Q: The target is an SRPBCC family protein from Actinomycetes.

Target sequence: MAVSSELSAEPEKVWARAIDPSGINDELRPLMRMTVPRGLPDFGLADPEPGNIGRSWLLLFGFLPFDYDDLNIVRLEPGRSFLERSSMLSMRLWEHERTLDPLGSDRCRLTDRVAWEPRLPLPGRLFRPLVRAIFKHRHRRLRRARYASNR

Starting binder: HKKKEKEKIIKIIITAILLAIFIKISINDFKESIKEIIEEVKDNDDLTDEDKPKLLKELILEEIEDELEDLILALPMSIIVVDTFFAIINSN

Predicted complex (target, then binder):
């Protein structure tokens, strides 16, 4: 499953927001929030390194835990792409690749590609429309986000 | 089985409470988004005084549409989460 958007913003600023916990949670707002795994003292100051980052809890409407993501980054190309391959409470496998393609100095294309294996087969058929709706929501927020100006 | 009818009513009530909480959160987020939109339009020196109200209206309408789409998604998310909690409770 893939969702893609063209963004009228500098690729570097889009990337910085896209890897930052506050930027990620702005994409998810107000539907849910992801917690920052413990042991990441300067998460917002540097690109994430490949490897196991830790457990992020998913909070419905910002307060009610309903899932978790044991974040594992298997590939990282700074400013261009990352590939997450994680496990969740709901998913035996969760794969998410985010790719940023510059289209000029003030434009870029951001693409999210996701694949998953649900832990339970019956609820699994209901995940596709839900996951699609969540990523469409994230992309709607990405298109309307206010990126930092050149100063 | 009639015990299940009471459980359905309780699920509806809890779902309604979750949606009320979501609506309160969304109103607060909407207010902050409107503030940001107003400042962005106000600080845009490339716009004429005639164009600023038109852009402001368009951005506010887009924000309202986004809030409505969020509400549409919040309902099934609430139902799924509530159903899951009751399934866990009933399995114990």

All structures and binding outcomes here are computational predictions, and none has been measured.

Q: The first trial changes the binder's leucine 18 to valine, glutamate 69 to alanine and valine 81 to serine. What happens?

A: It scores far below the starting design, which remains the parent. Leu18 had rested against target Leu64, Glu69 paired with target Arg140, and Val81 met target Leu60 and Phe66. Trimming all three plausibly removes too much support, but no reliable complex is predicted.

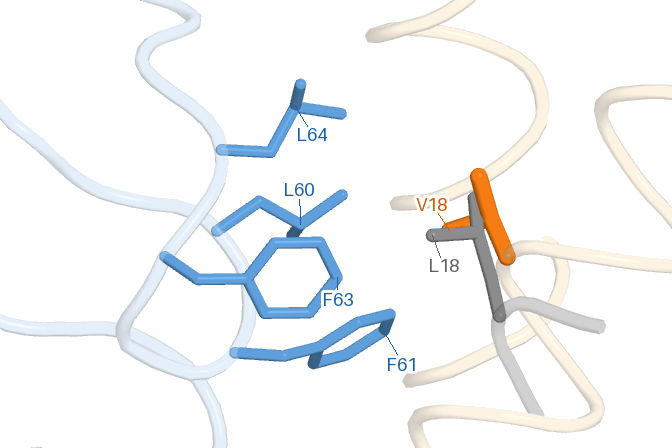
Leucine 18 to valine near target Leu64, with the old side chain gray, the new one orange and target residues blue. Only one of the repeated predictions is pictured each time, with dashes for its possible hydrogen bonds; the discussion ignores those that don't recur across predictions.

Q: What about aspartate 29 to tryptophan with leucine 73 to lysine?

A: This also falls far below the parent, and its placement is uncertain. Asp29 had formed a salt bridge with the target's Arg29, while Leu73 lay against target Leu31 and Ala133. A charge on that nonpolar patch could be costly, as could tryptophan's bulk.

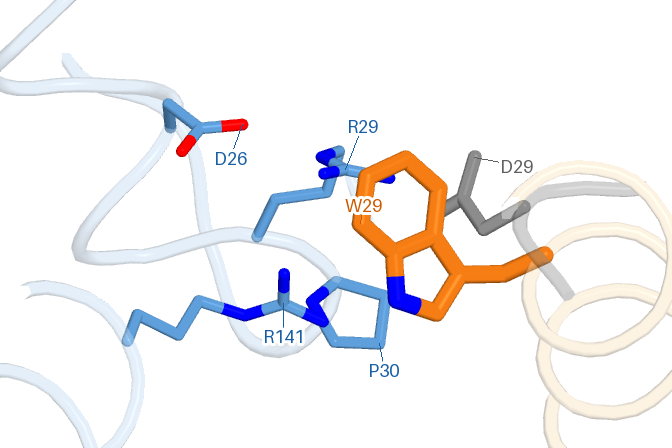
Aspartate 29 to tryptophan, overlaid on the earlier pose, near target Arg29, Pro30 and Arg141.

Q: And asparagine 28 to lysine, serine 33 to glutamine and proline 76 to leucine?

A: The variant scores above the parent and replaces it. Gln33 just reaches target Arg141, and positions 28 and 76 make no lasting contact. Among other shifts, binder Asp29 takes over from Asp70 in pairing with Arg141, and binder Glu63 pairs with target Arg144. Removing a proline may steady the second helix, though no substitution is isolated.

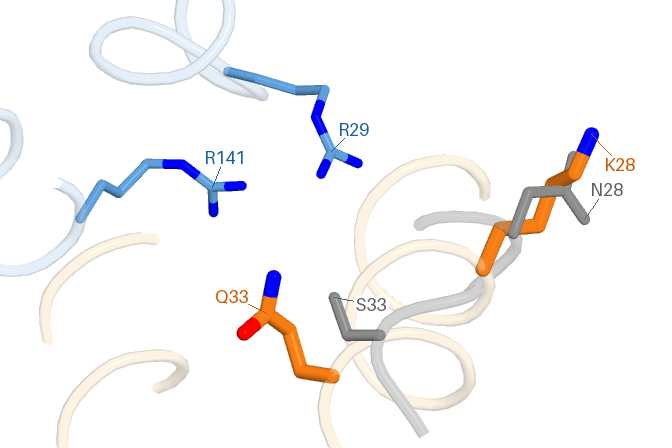
Serine 33 to glutamine and asparagine 28 to lysine, with target Arg29 and Arg141.

Q: How does aspartate 29 to phenylalanine fare alone?

A: It scores above the parent and is carried forward. Salt bridges to target Arg29 and Arg141 give way to a ring lying against both arginines and target Pro30, and binder Gln33 gains a hydrogen bond to Arg141. Arginine's flat head and long stem can pack well with an aromatic ring, which probably outweighs the lost charge pairing.

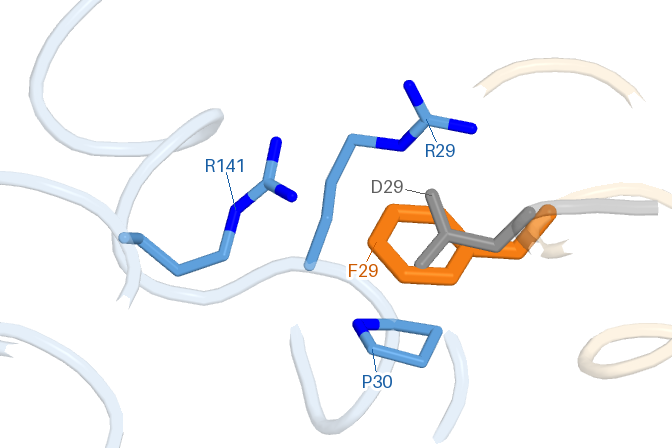
Aspartate 29 to phenylalanine, with target Arg29, Pro30 and Arg141.

Q: Next, phenylalanine 29 to lysine, glutamate 32 to aspartate and glutamate 62 to methionine?

A: Together they land far below the parent. Lys29 replaces the ring with a positive charge near target Arg141, likely a repulsion. Binder positions 32 and 62 also lose their salt bridges to target Arg29 and Arg144, respectively.

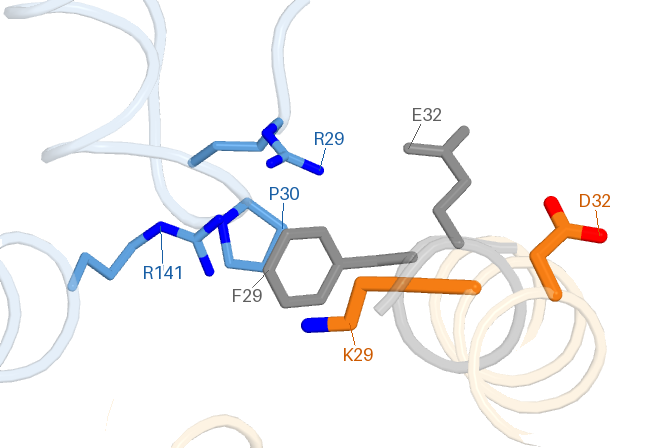
Phenylalanine 29 to lysine and glutamate 32 to aspartate, with target Arg29, Pro30 and Arg141.

Q: What of phenylalanine 22 to tyrosine with phenylalanine 29 to tyrosine?

A: The pair scores below the parent. Tyr29 keeps the ring's contacts and adds a hydrogen bond to target Arg141. Tyr22, in the first helix, keeps target Pro30 and Phe61 but loses Leu31. A hydroxyl may suit that nonpolar spot poorly, though either substitution could be responsible.

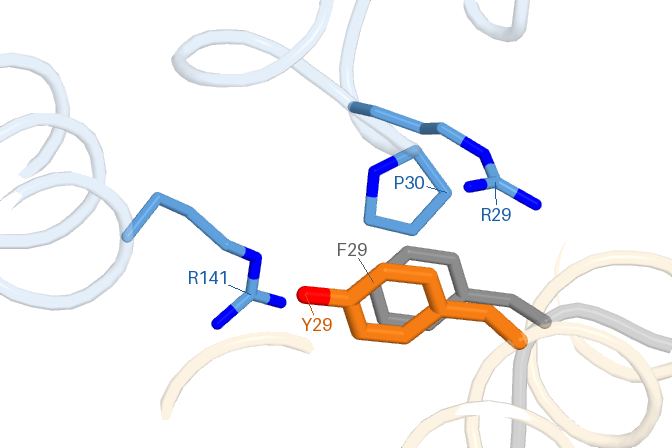
Phenylalanine 29 to tyrosine, with target Arg29, Pro30 and Arg141.

Q: And isoleucine 21 to valine with phenylalanine 29 to serine?

A: The result is far below the parent. Val21 still meets target Phe63, but Ser29 only grazes target Arg29 and Arg141, and binder Gln33 loses its hydrogen bond. The missing ring is the likelier cause.

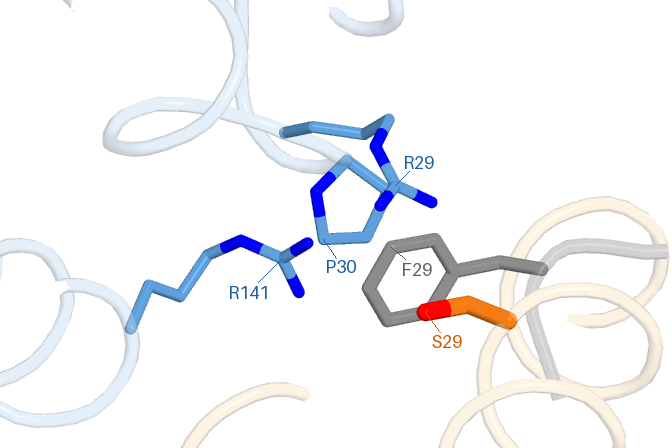
Phenylalanine 29 to serine, with target Arg29, Pro30 and Arg141.

Q: How about glutamate 40 to aspartate and glutamate 62 to alanine?

A: They score about level with the parent, which stays. Asp40 preserves a salt bridge with target Arg146, while Ala62 gives up the one with target Arg144. Binder Glu63 and Asp66 also pair with Arg144, perhaps making Glu62 dispensable.

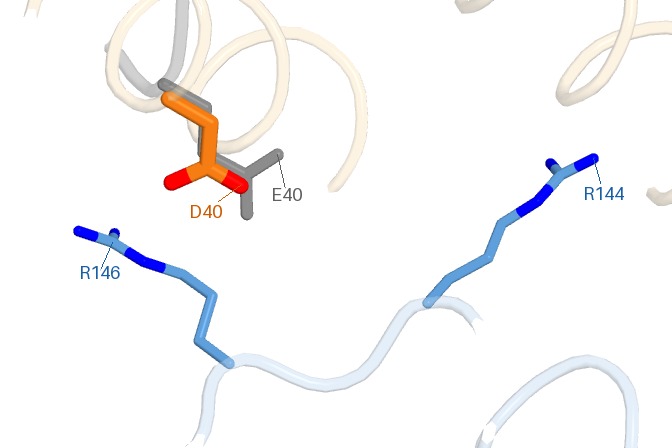
Glutamate 40 to aspartate, with target Arg144 and Arg146.

Q: What follows from lysine 42 to asparagine and leucine 73 to isoleucine?

A: This design scores above the parent and takes its place. Position 42 has no stable target contact either way. Ile73 keeps target Leu31 and Ala133 but leaves Ile134, while binder Met77, a helical turn away, gains target Met32 and Phe66. The nonpolar patch may fit together better, though credit cannot be divided.

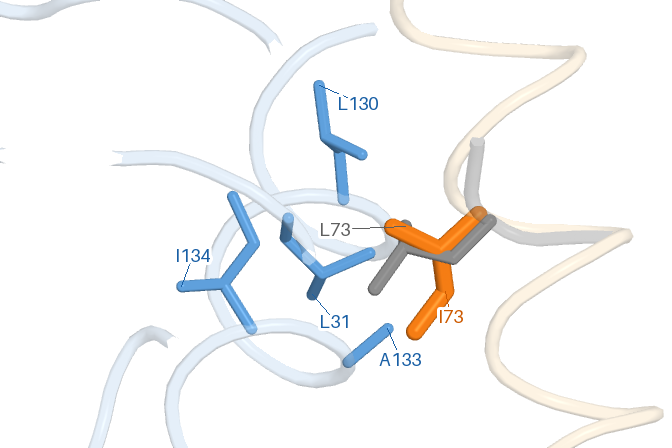
Leucine 73 to isoleucine, with target Leu31, Leu130, Ala133 and Ile134.

Q: And phenylalanine 29 to histidine by itself?

A: It drops far below the parent. His29 hydrogen-bonds to target Arg141, but the packing against target Arg29, Pro30 and Arg141 disappears, as does binder Gln33's hydrogen bond. A smaller, polar ring apparently cannot replace phenylalanine's broad nonpolar face.

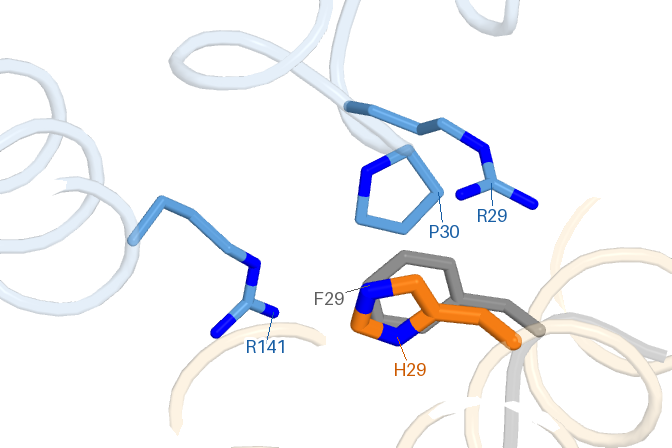
Phenylalanine 29 to histidine, with target Arg29, Pro30 and Arg141.

Q: What about histidine 1 to proline, alanine 74 to glycine and isoleucine 88 to valine?

A: They score much like the parent and are not kept. Positions 1 and 88 make no persistent target contact. Ala74 had sat against target Phe61, which Gly74 only brushes, so its methyl group seems to contribute little.

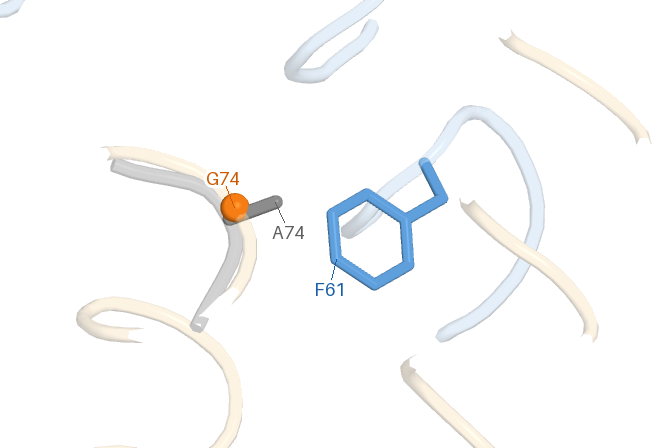
Alanine 74 to glycine, with target Phe61.

Q: And isoleucine 21 to alanine?

A: It scores roughly even with the parent, which is retained. Ala21 still touches target Phe63, and binder Ile25 now does too, possibly compensating. This tolerance suggests that serine, rather than valine, caused the drop in the trial that paired them.

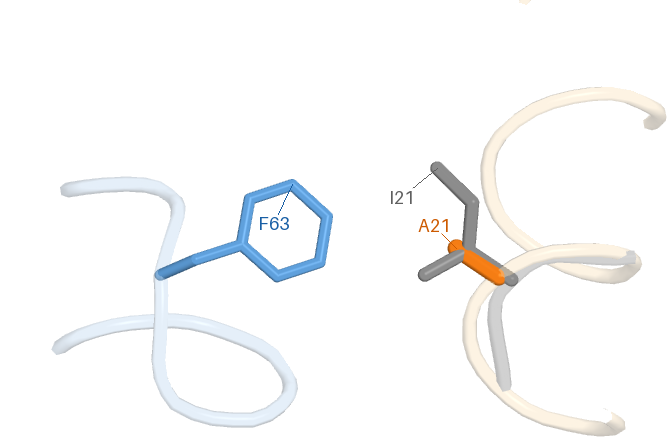
Isoleucine 21 to alanine, with target Phe63.

Q: How do isoleucine 72 to lysine and isoleucine 80 to threonine do?

A: Again the score is about level, and the parent stands. Position 72 stays out of steady contact. Thr80 packs against target Phe127 and Leu130, where Ile80 only skimmed Leu130. Losses elsewhere, including binder Glu69's salt bridge to target Arg140, may offset that.

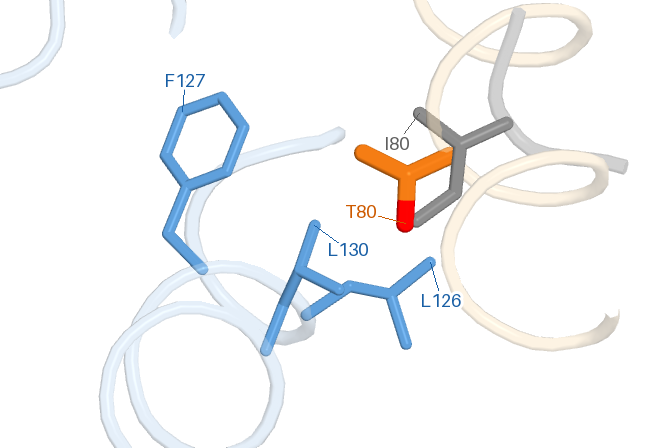
Isoleucine 80 to threonine, with target Leu126, Phe127 and Leu130.

Q: Then phenylalanine 22 to leucine with alanine 74 to leucine?

A: That combination scores below the parent. Phe22 had covered target Pro30, Leu31 and Phe61, and Ala74 had met Phe61, but both leucines make only glancing contact. The binder shifts, pulling its Leu18 and Ile21 off target Leu64 and Phe63. Reshaping both side chains around Phe61 probably spoils the fit.

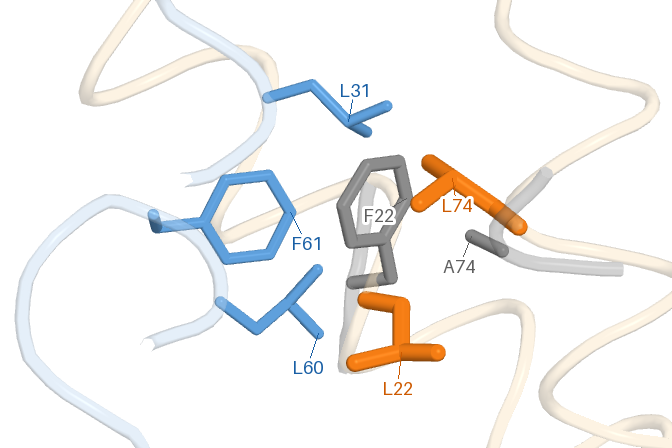
Phenylalanine 22 to leucine and alanine 74 to leucine, with the old binder overlaid on the new pose, near target Leu31, Leu60 and Phe61.

Q: What about aspartate 66 to lysine and isoleucine 80 to proline?

A: They come in below the parent. Lys66 still lies against target Arg140 but forfeits aspartate's salt bridges to it and Arg144. Pro80 loses a faint contact with target Leu130 and may distort the second helix, so both are plausible causes.

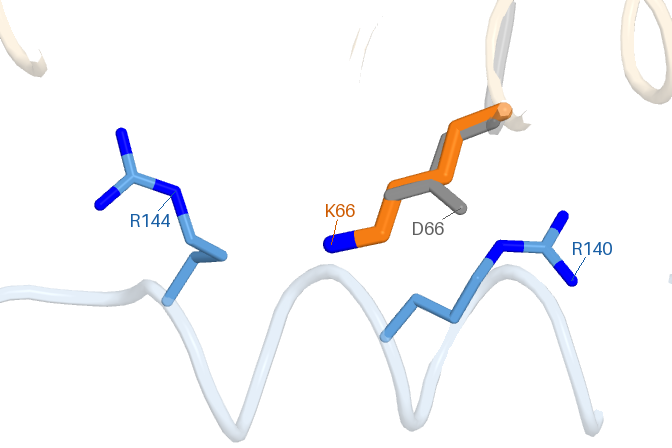
Aspartate 66 to lysine, with target Arg140 and Arg144.

Q: And isoleucine 21 to methionine, glutamine 33 to aspartate and leucine 59 to tyrosine?

A: The trial scores below the parent. Positions 21 and 59 keep similar contacts. Asp33 trades a hydrogen bond for salt bridges with target Arg29 and Arg141, but binder Phe29 loses Arg141 and binder Glu32 loses Arg29. The new acid may draw those arginines away from their existing partners.

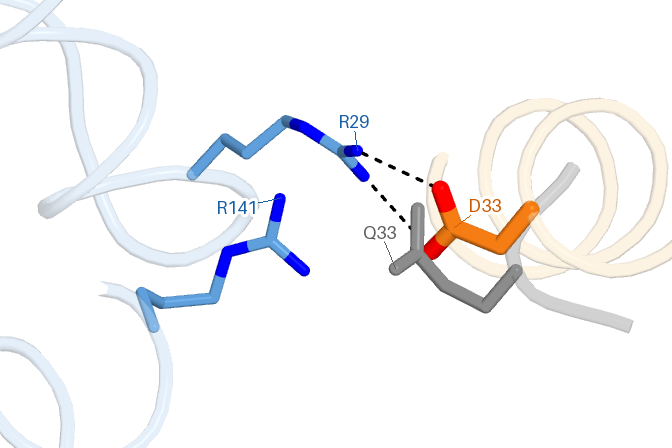
Glutamine 33 to aspartate, with target Arg29 and Arg141.

Q: How about leucine 18 to methionine, aspartate 66 to glutamate and valine 81 to isoleucine?

A: These score below the parent too. Ile81 keeps target Leu60 and Phe66, but Met18 loosens the contact with target Leu64. Glu66 loses the salt bridges to target Arg140 and Arg144 despite keeping its charge, suggesting that side-chain length matters there.

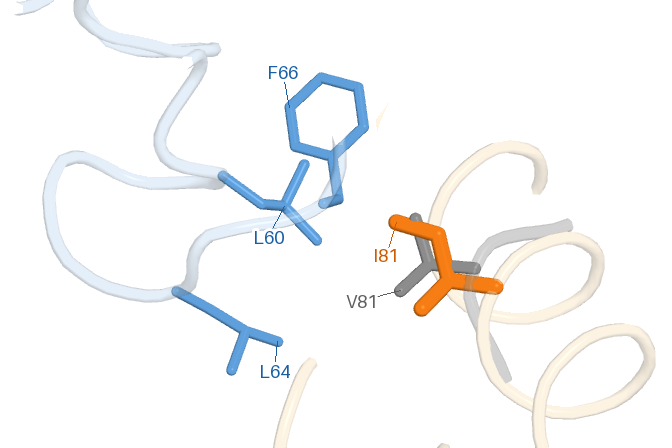
Valine 81 to isoleucine, with target Leu60, Leu64 and Phe66.

Q: Which design is best overall?

A: The current parent, which scores far above the start and has a confidently predicted interface. It carries Lys28, Phe29, Gln33, Asn42, Ile73 and Leu76.

Final binder: HKKKEKEKIIKIIITAILLAIFIKISIKFFKEQIKEIIEEVNDNDDLTDEDKPKLLKELILEEIEDELEDLIIALLMSIIVVDTFFAIINSN

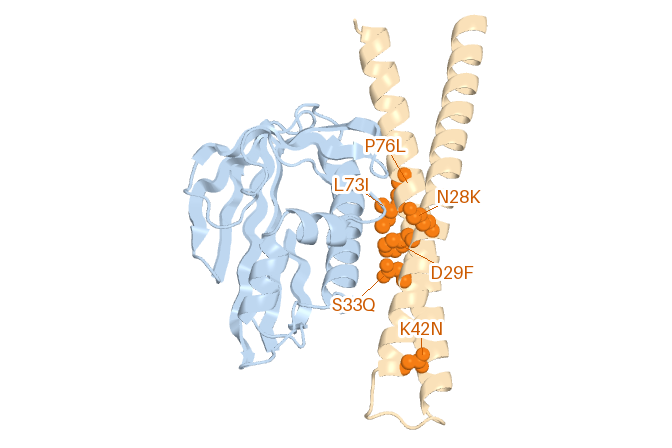
The final complex, with the target pale blue, the binder pale orange and side chains that differ from the start as orange spheres.

Q: What does this target want from a binder?

A: The predictions favor phenylalanine at binder position 29, against target Arg29, Pro30 and Arg141, with Gln33 hydrogen-bonding alongside. This is the clearest preference, supported by single substitutions.

They also favor nonpolar side chains on the target's hydrophobic patch: binder Leu18 on Leu64, Phe22 and Ile25 around Phe61, Ile73 on Leu31 and Ala133, and Met77 and Val81 on Leu60 and Phe66. Binder acids, notably Asp66 with Glu63, Glu69 and Asp70, complement target Arg140 and Arg144. Positions 21, 62 and 74 tolerate smaller residues.

Avoid histidine at binder position 29. On evidence from combined substitutions, also avoid serine there, lysine at 29, 66 or 73, and reshaping the side chains around target Phe61. An added salt bridge or hydrogen bond does not appear to repay lost packing at position 29.